Mutating an antibody Fv against 7,8-dihydroneopterin aldolase

The target was 7,8-dihydroneopterin aldolase from Pseudomonadota: MKIKIKDFKLKTNLGIYGWEKNFEREIIINLELEIKDSQALQSDKIEDTVDYELIYNQIKQLIFSKKFNLIERMAQEIVDLIMLDSRINKCKIEIDKMNIFEEVRSCAVSLESKRN

The starting heavy and light variable domains were: VH: DVQLQESGPSLVKPSQTLSLTCSVTGDLSFVYTLSWIRKFPGNRLEYMGYVTDYDETKYNPSLKSRISITRDTSKNQYYLDLNSVTTEDTATYYCANFLGEYWGQGTLVTVSA VL: DIVLTQSPATLSVTPGNSVSLSCRASQSVYQLIHWYQQKSHESPRLLIKFMVKRASGIPSRFSGSGSGTDFTLSINSVETEDFGMYFCQQNNINSSTFGGGTKLEIK

Predicted structure:
């Protein structure tokens, strides 16, 4: 079963030029989780599925807690945190840095982690 | 690696302003959001508030009218001001990064006439 | 306001035995629970972050768990250096509170 968090928008002070307030950048996070167990499809119980609200709050707290120079590093730390839940077999993340160039909508990094 | 150290007066009179400094050395990327926490006699911890690398602040509502947290990027220093102190503000004051991975050694401030 | 209730207030244990320390939140904290150790005359030391993740350098005898509003710090085979105060913290961008602490002392 796949669970997705789509277009999670954040503003953060990311990159080398983060010393000024006006250099905050919008990022967009997309997550795709593969869950081995389908018990929630049969039980209709929140404890039998991955909690989207947990993931949302963990990501916000992590991004709030430290300056990242590279979105690759941010992506890796988010994936590592999410994969602490053993029910998740695979986590794919994409992070878009918005408005880097006038002609380019975003520059993105995609990263995937798989259990085993 | 990052080091935090609190400094300021150890004795403050009631009704005055308590002013403390947190000095940061080492890898400053670990202190993107800096927190102030205090420990009262009797081992009760209270989260006081934070300031971010872009000067956004959030304060404990119980202190909101009395507290100010600021920073000076050129000195790598963060400041706590607590106005109109009483003897109930006697505590050990700590600065720490937001996730609590790095703490200063703490400074005891006694509020006494 | 989110209230964290830690129990017991004091826990006496013989070294080598295992213990569990309880932290209850008055409302959902989205597993944003962190655990600290504080020994006399020392600063708090982060043990567990995000309910389950051991902080850097923390021995594997420390572990965290929980569900809903009930959270537990477990210490397997307590060592003499483990005695001191233990605090839970809920830490969110909008608010942060600490529990009242549990004193772990030698039996």
């Amino acid at each position: 079963m796949k669970i997705k968090i789509k277009d999670f928008k954040l503003k953060t002070n990311l990159g080398i030029y983060g010393w000024e307030k006006n250099f905050e950048r919008e990022i967009i996070i997309n997550l795709e989780l593969e869950i081995k167990d389908s018990q929630a499809l049969q039980s209709d119980k929140i404890e039998d599925t991955v909690d989207y609200e947990l993931i949302y709050n963990q990501i916000k707290q992590l991004i709030f807690s430290k300056k990242f120079n590279l979105i690759e590093r941010m992506a890796q730390e988010i994936v590592d945190l999410i994969m602490l839940d053993s029910r998740i077999n695979k986590c794919k993340i994409e992070i878009d840095k918005m408005n880097i160039f006038e002609e380019v909508r975003s520059c993105a990094v995609s990263l995937e982690s798989k259990r085993n | 690696d990052v080091q935090l150290q609190e400094s300021g007066p150890s004795l403050v009179k009631p009704s005055q302003t308590l002013s403390l400094t947190c000095s940061v050395t080492g890898d400053l990327s670990f202190v993107y959001t800096l927190s102030w926490i205090r420990k009262f006699p009797g081992n009760r911890l209270e989260y006081m508030g934070y300031v971010t690398d872009y000067d956004e602040t959030k304060y404990n509502p119980s202190l909101k009218s009395r507290i100010s947290i600021t920073r000076d990027t050129s000195k790598n220093q963060y400041y706590l001001d607590l106005n109109s102190v009483t003897t109930e503000d006697t505590a050990t004051y700590y600065c720490a990064n937001f996730l609590g991975e790095y703490w200063g050694q703490g400074t005891l401030v006694t509020v006494s006439a | 306001d989110i209230v964290l209730t830690q129990s017991p207030a004091t826990l006496s244990v013989t070294p080598g035995n295992s213990v569990s320390l309880s932290c209850r939140a008055s409302q959902s904290v989205y597993q944003l629970i962190h655990w600290y150790q504080q020994k006399s005359h020392e600063s708090p030391r982060l043990l567990i972050k995000f309910m389950v993740k051991r902080a850097s350098g923390i021995p594997s005898r420390f572990s965290g768990s929980g569900s809903g509003t009930d959270f537990t710090l477990s210490i397997n085979s307590v060592e003499t250096e483990d005695f001191g105060m233990y605090f839970c913290q809920q830490n969110n961008i909008n608010s942060s509170t600490f529990g009242g602490g549990t004193k772990l002392e030698i039996k």

Numbering runs sequentially along each chain; binder residues are labelled heavy or light, and unlabelled ones are the target's. The site centred on a helical stretch from Leu54 to Ser65. Heavy Tyr32, Thr33, Tyr50, Thr52 and Phe98 surrounded Phe64, while the light chain hydrogen-bonded to Gln61 and reached across to Leu81 and Leu84. All structures and effects on binding were computational predictions, not measurements. Each step mutated the best design so far, the incumbent.

In the heavy p.Thr52Asp/light p.Leu32Phe variant, predicted binding was far weaker than in the incumbent. Heavy Thr52 had rested against Phe64, and light Leu32 against Asn57 and Gln58. The mutant could not be placed reliably, so a charge beside Phe64 and crowding at the helix were only possible explanations.

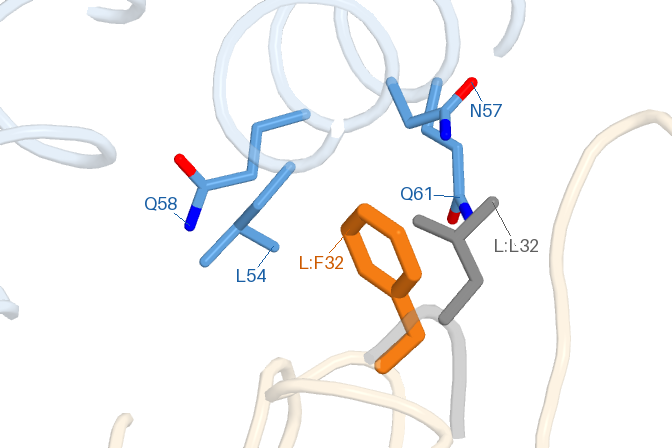
Light p.Leu32Phe near Asn57, Gln58 and Gln61, with the old side chain gray, the new one orange and target residues blue. Throughout, dashed lines are the polar contacts of just the one model drawn; a bond that most other predictions lack is treated as absent in the text.

With heavy p.Asp55Gly/light p.Ile93Leu in place, the target was predicted to be engaged about as well as by the incumbent. Heavy position 55 made no consistent contact either way, and light Leu93 met Lys60 and Phe64 just as its isomer had. The pair was not kept.

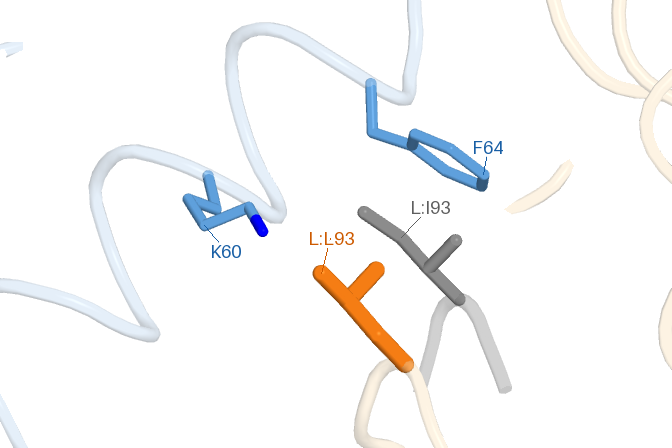
Light p.Ile93Leu beside Lys60 and Phe64.

Next came heavy p.Thr52Tyr/light p.Leu32Lys, predicted to be a far looser binder than the incumbent. No trustworthy complex emerged to compare with the old contacts at Phe64, Asn57 and Gln58. Heavy position 52 may have lacked room for a ring, but the light-chain lysine could equally have been responsible.

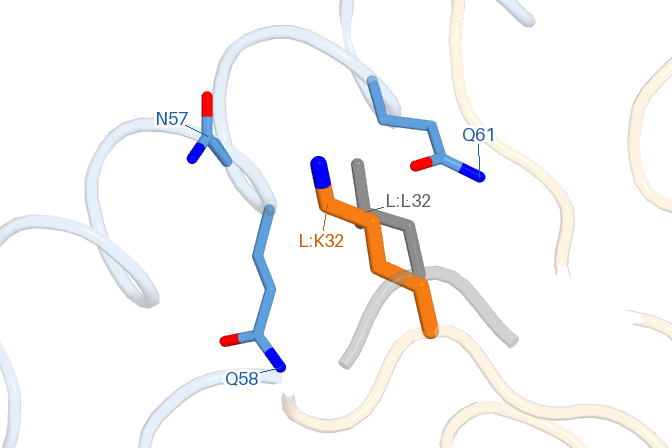
Light p.Leu32Lys near Asn57, Gln58 and Gln61.

In the heavy p.Tyr50Phe/p.Tyr54Leu variant, computed binding was about as strong as the incumbent's. Heavy Phe50 still lay against Phe64, suggesting that the ring sufficed. Heavy position 54 merely grazed the target, at Glu24 and Phe64 before and Asn13 afterwards. Hydrogen bonds from heavy Tyr32 and Asp53 to Asn13 disappeared without evident net cost, and the incumbent stayed.

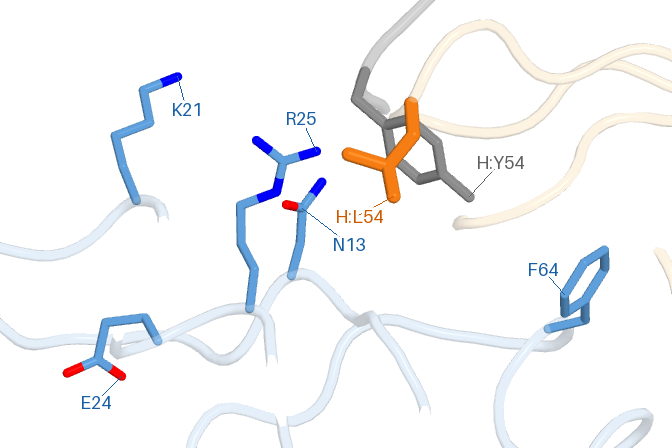
Heavy p.Tyr54Leu near Asn13, Glu24 and Phe64.

With heavy p.Tyr32Trp/light p.Leu32Gln, predicted engagement roughly matched the incumbent's. Heavy Trp32 still touched Asn13, Lys66 and Lys67, but lost Phe64 and the hydrogen bond to the Asn13 backbone. Light Gln32 retained Gln58 but not Asn57. Light position 32 could evidently take a neutral polar residue in this pairing, though neither mutation was kept.

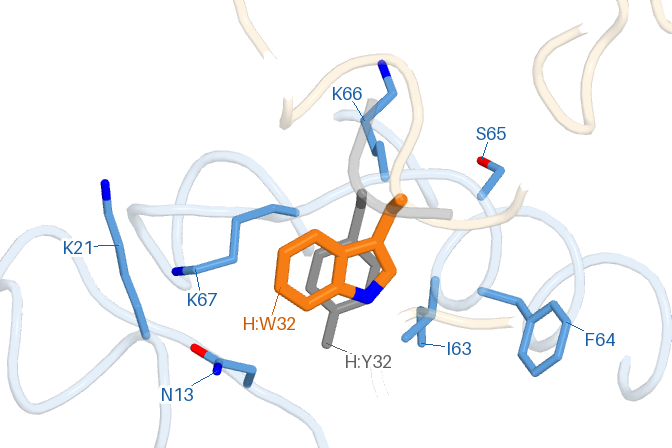
Heavy p.Tyr32Trp among Asn13, Phe64, Lys66 and Lys67.

The following step, heavy p.Tyr54Phe/p.Phe98Met, gave a tighter predicted binder than the incumbent. Where heavy Tyr54 had only brushed the surface, phenylalanine settled against Thr12, Asn13 and Glu24. Heavy Met98 kept Gln61 but gave up Phe64 and Ser65. Across the interface, light Tyr30 gained contact with Ile55 and a hydrogen bond to Asp85. A less polar ring and a more flexible neighbour for the helix may have let the Fv reseat itself, though neither was tested alone. Both were carried forward.

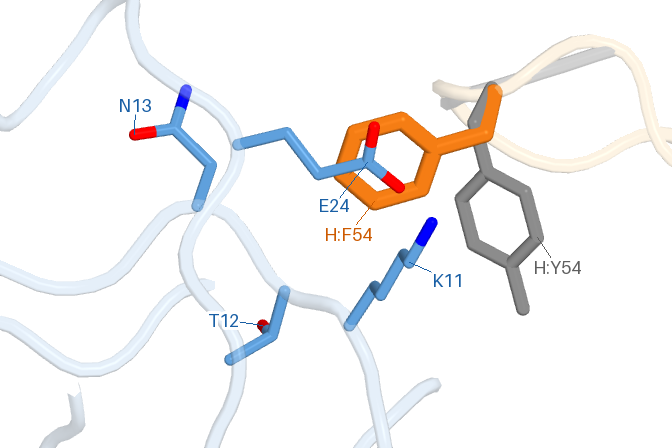
Heavy p.Tyr54Phe beside Thr12, Asn13 and Glu24, with the old binder laid onto the new pose.

In the heavy p.Tyr32Pro variant, modelled binding was about as strong as in the new incumbent. The tyrosine had hydrogen-bonded to Thr12 and contacted Phe64, Lys66 and Lys67; proline reached only Ser65 and Lys66. Heavy Thr33, Tyr50 and Met98 closed in on Phe64, perhaps compensating. Tyrosine was retained.

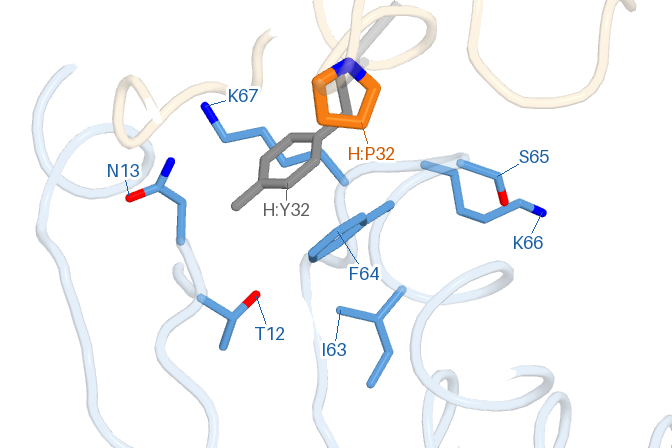
Heavy p.Tyr32Pro near Thr12 and the stretch from Phe64 to Lys67.

With light p.Val52Tyr in place, the target was predicted to be engaged worse than by the incumbent. Both side chains touched Leu84, so the contacts did not explain the loss. A compact aliphatic residue may simply have fitted better.

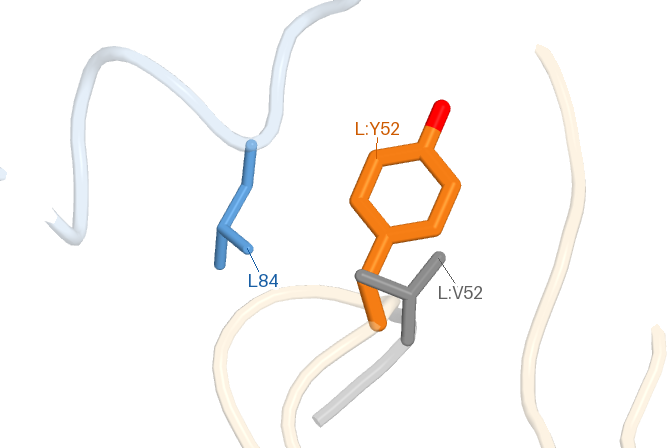
Light p.Val52Tyr beside Leu84.

Then came light p.Asn91His/p.Ile93Ser, expected to bind about as tightly as the incumbent. Light His91 stayed against Gln61 without the former backbone hydrogen bond. Light Ser93 exchanged contacts with Lys60, Gln61 and Phe64 for a backbone hydrogen bond to Asn57, while heavy Glu56 gained a salt bridge to Lys60. The trade appeared even and was not adopted.

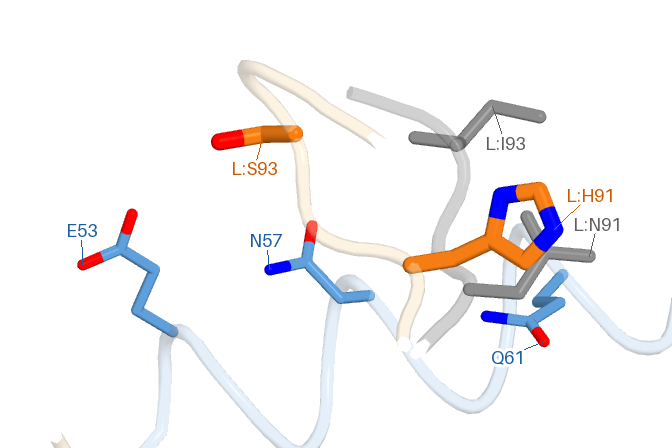
Light p.Asn91His/p.Ile93Ser near Asn57 and Gln61, with the old binder laid onto the new pose.

In the heavy p.Leu99Gln/light p.Tyr30Lys variant, predicted binding was weaker than in the incumbent. Heavy Gln99 kept Ser65 but lost Gln61. Light Lys30 formed salt bridges with Asp51 and Glu53, abandoning Ile55 and the Asp85 hydrogen bond. Exposed salt bridges often yield little because water competes for the charges, and these did not rescue the pair.

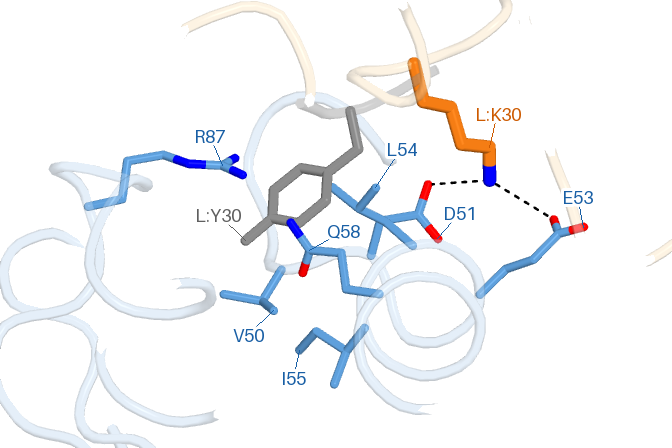
Light p.Tyr30Lys near Asp51, Glu53, Leu54 and Ile55.

With light p.Tyr30Phe alone, computed engagement was poorer than the incumbent's. Without its hydroxyl, the ring lost the Asp85 hydrogen bond and the Ile55 contact, lying instead against Asp51 and Leu54. This suggested that the hydroxyl anchored the ring, consistent with the lysine result.

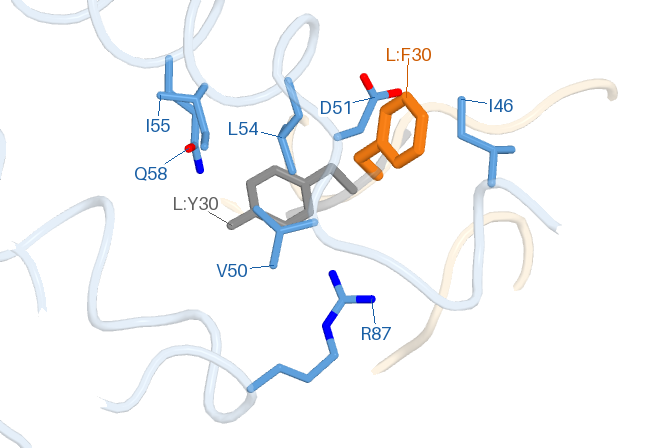
Light p.Tyr30Phe near Asp51, Leu54 and Ile55.

Light p.Val29Pro/p.Tyr30Phe produced a far looser predicted binder than the incumbent. Light Val29 had only skimmed Leu54, and the mutant had no dependable placement. Since the phenylalanine alone had cost less, proline apparently added to the damage, perhaps by distorting the loop.

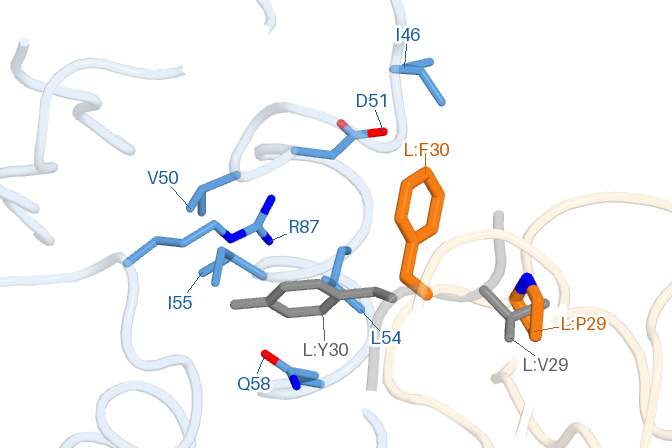
Light p.Val29Pro/p.Tyr30Phe near Leu54 and Ile55.

In the light p.Asn92Ser variant, predicted binding was about as strong as in the incumbent. Both residues made only glancing contact with Asn57 and Gln61, so little seemed at stake, and the asparagine stayed.

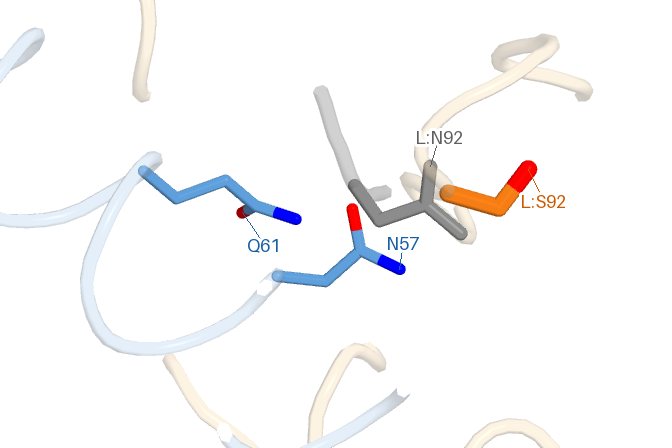
Light p.Asn92Ser near Asn57 and Gln61.

With heavy p.Thr33Ala in place, the target was predicted to be engaged better than by the incumbent. Threonine had hydrogen-bonded to the Phe64 backbone; alanine did so through its own backbone and also nestled against that residue. Heavy Tyr50 regained Phe64, and heavy Tyr32 bonded to the Lys11 backbone. The smaller side chain probably allowed a closer approach, and it joined the incumbent.

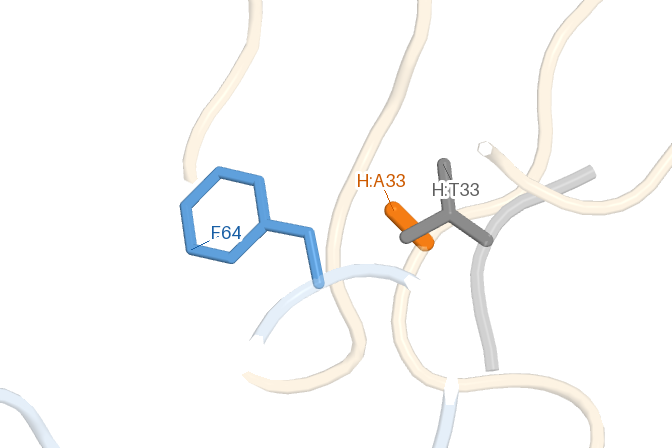
Heavy p.Thr33Ala beside Phe64.

Heavy p.Thr52Asn/p.Leu99Ser gave a looser predicted binder than that incumbent. Heavy Asn52 made only marginal contact with Phe64, while heavy Ser99 lost Gln61 and scarcely reached Ser65. The salt bridge from heavy Glu56 to Lys60 also went. Both mutations removed nonpolar surface, a plausible cause, though their shares could not be separated.

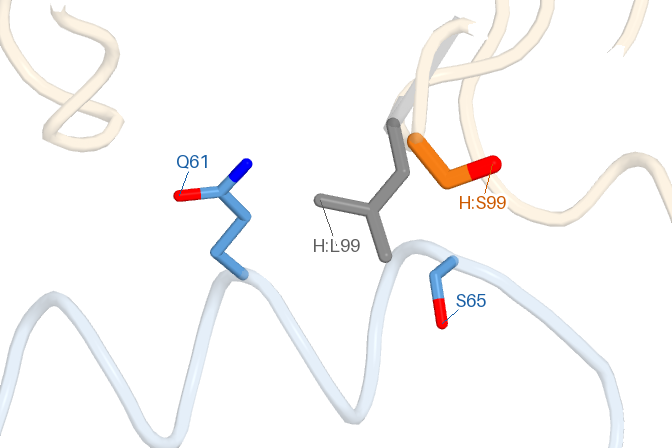
Heavy p.Leu99Ser near Gln61 and Ser65.

In the heavy p.Tyr32Ile variant, modelled binding was weaker than in the incumbent. Isoleucine kept Phe64, Lys66 and Lys67 but lost Thr12 and the Lys11 backbone bond. Heavy Ala33 lost its packing against Phe64, and heavy Asp53 its salt bridge to Lys67. Since tryptophan and proline had been tolerated earlier, the cost may have reflected these disturbed neighbours, or the new background, more than a strict need for tyrosine.

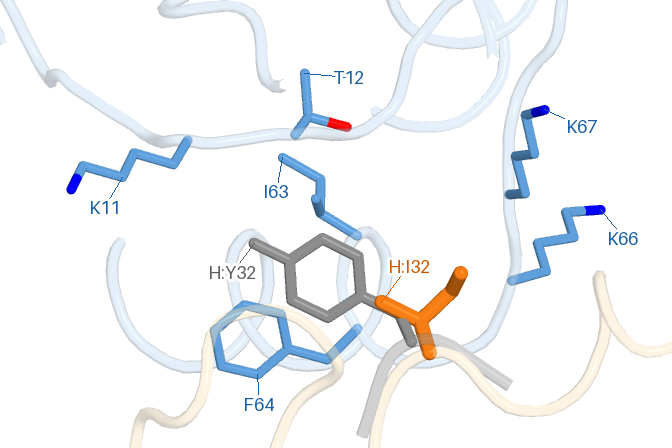
Heavy p.Tyr32Ile among Lys11, Thr12, Phe64, Lys66 and Lys67.

With light p.Gln31Met/p.Lys53Leu, predicted engagement was better than the incumbent's. Light Met31 surrendered hydrogen bonds to Gln58 and the Asp85 backbone but stayed against Leu84 and Asp85. Light Leu53 touched Leu84, as the lysine had. Surrounding that leucine with nonpolar side chains probably lowered the cost of shedding water, although neither mutation was isolated. Both were kept.

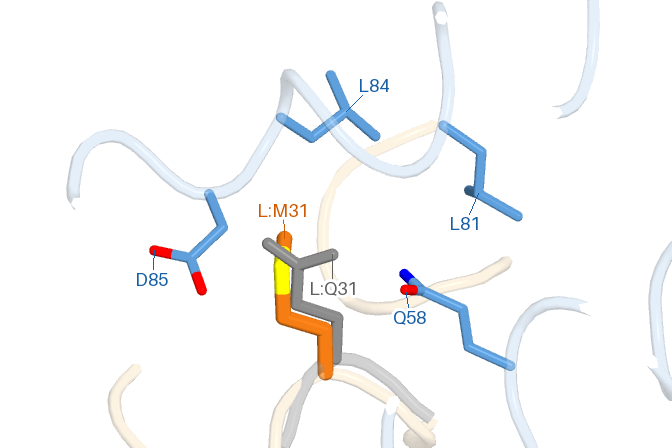
Light p.Gln31Met near Gln58, Leu84 and Asp85.

That variant was the best overall, with a confidently modelled interface and far better predicted binding than the start. It carried heavy p.Thr33Ala/p.Tyr54Phe/p.Phe98Met and light p.Gln31Met/p.Lys53Leu: VH: DVQLQESGPSLVKPSQTLSLTCSVTGDLSFVYALSWIRKFPGNRLEYMGYVTDFDETKYNPSLKSRISITRDTSKNQYYLDLNSVTTEDTATYYCANMLGEYWGQGTLVTVSA VL: DIVLTQSPATLSVTPGNSVSLSCRASQSVYMLIHWYQQKSHESPRLLIKFMVLRASGIPSRFSGSGSGTDFTLSINSVETEDFGMYFCQQNNINSSTFGGGTKLEIK

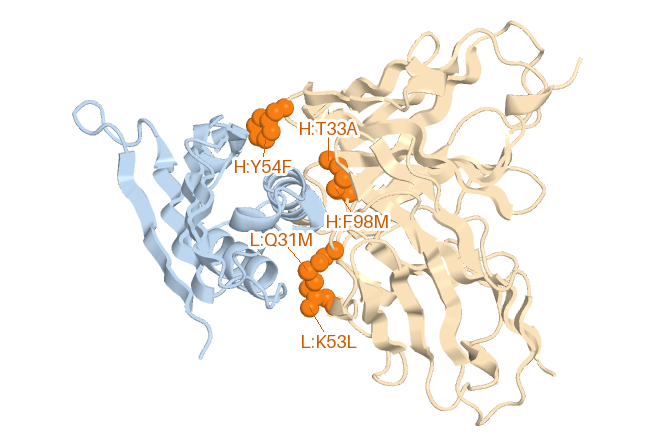
The whole final complex, with the target pale blue, the binder pale orange and side chains differing from the start as orange spheres.

The predictions favored close, largely nonpolar packing around Phe64 and Leu84. At Phe64, that meant a small residue at heavy 33, a ring at heavy 50 and threonine retained at heavy 52. Methionine at heavy 98 was favored together with phenylalanine at heavy 54, which lay against Lys11, Thr12, Asn13 and Glu24. Leucine at heavy 99 covered Ser65. At Leu84, the preference was for methionine, valine and leucine at light 31, 52 and 53.

The best-supported polar anchor was light Tyr30, with its hydroxyl on Asp85. Hydrogen bonds from light His34 to Gln61 and heavy Ser29 to Lys67 were present at both start and finish but went untested, while light 91 to 93 tolerated change. The predictions argued against removing the light Tyr30 hydroxyl, or placing tyrosine at light 52, isoleucine at heavy 32 or proline at light 29. Less certainly, because they came only in pairs, they disfavored charged or aromatic replacements at heavy 52 and light 32, and polar ones at heavy 99.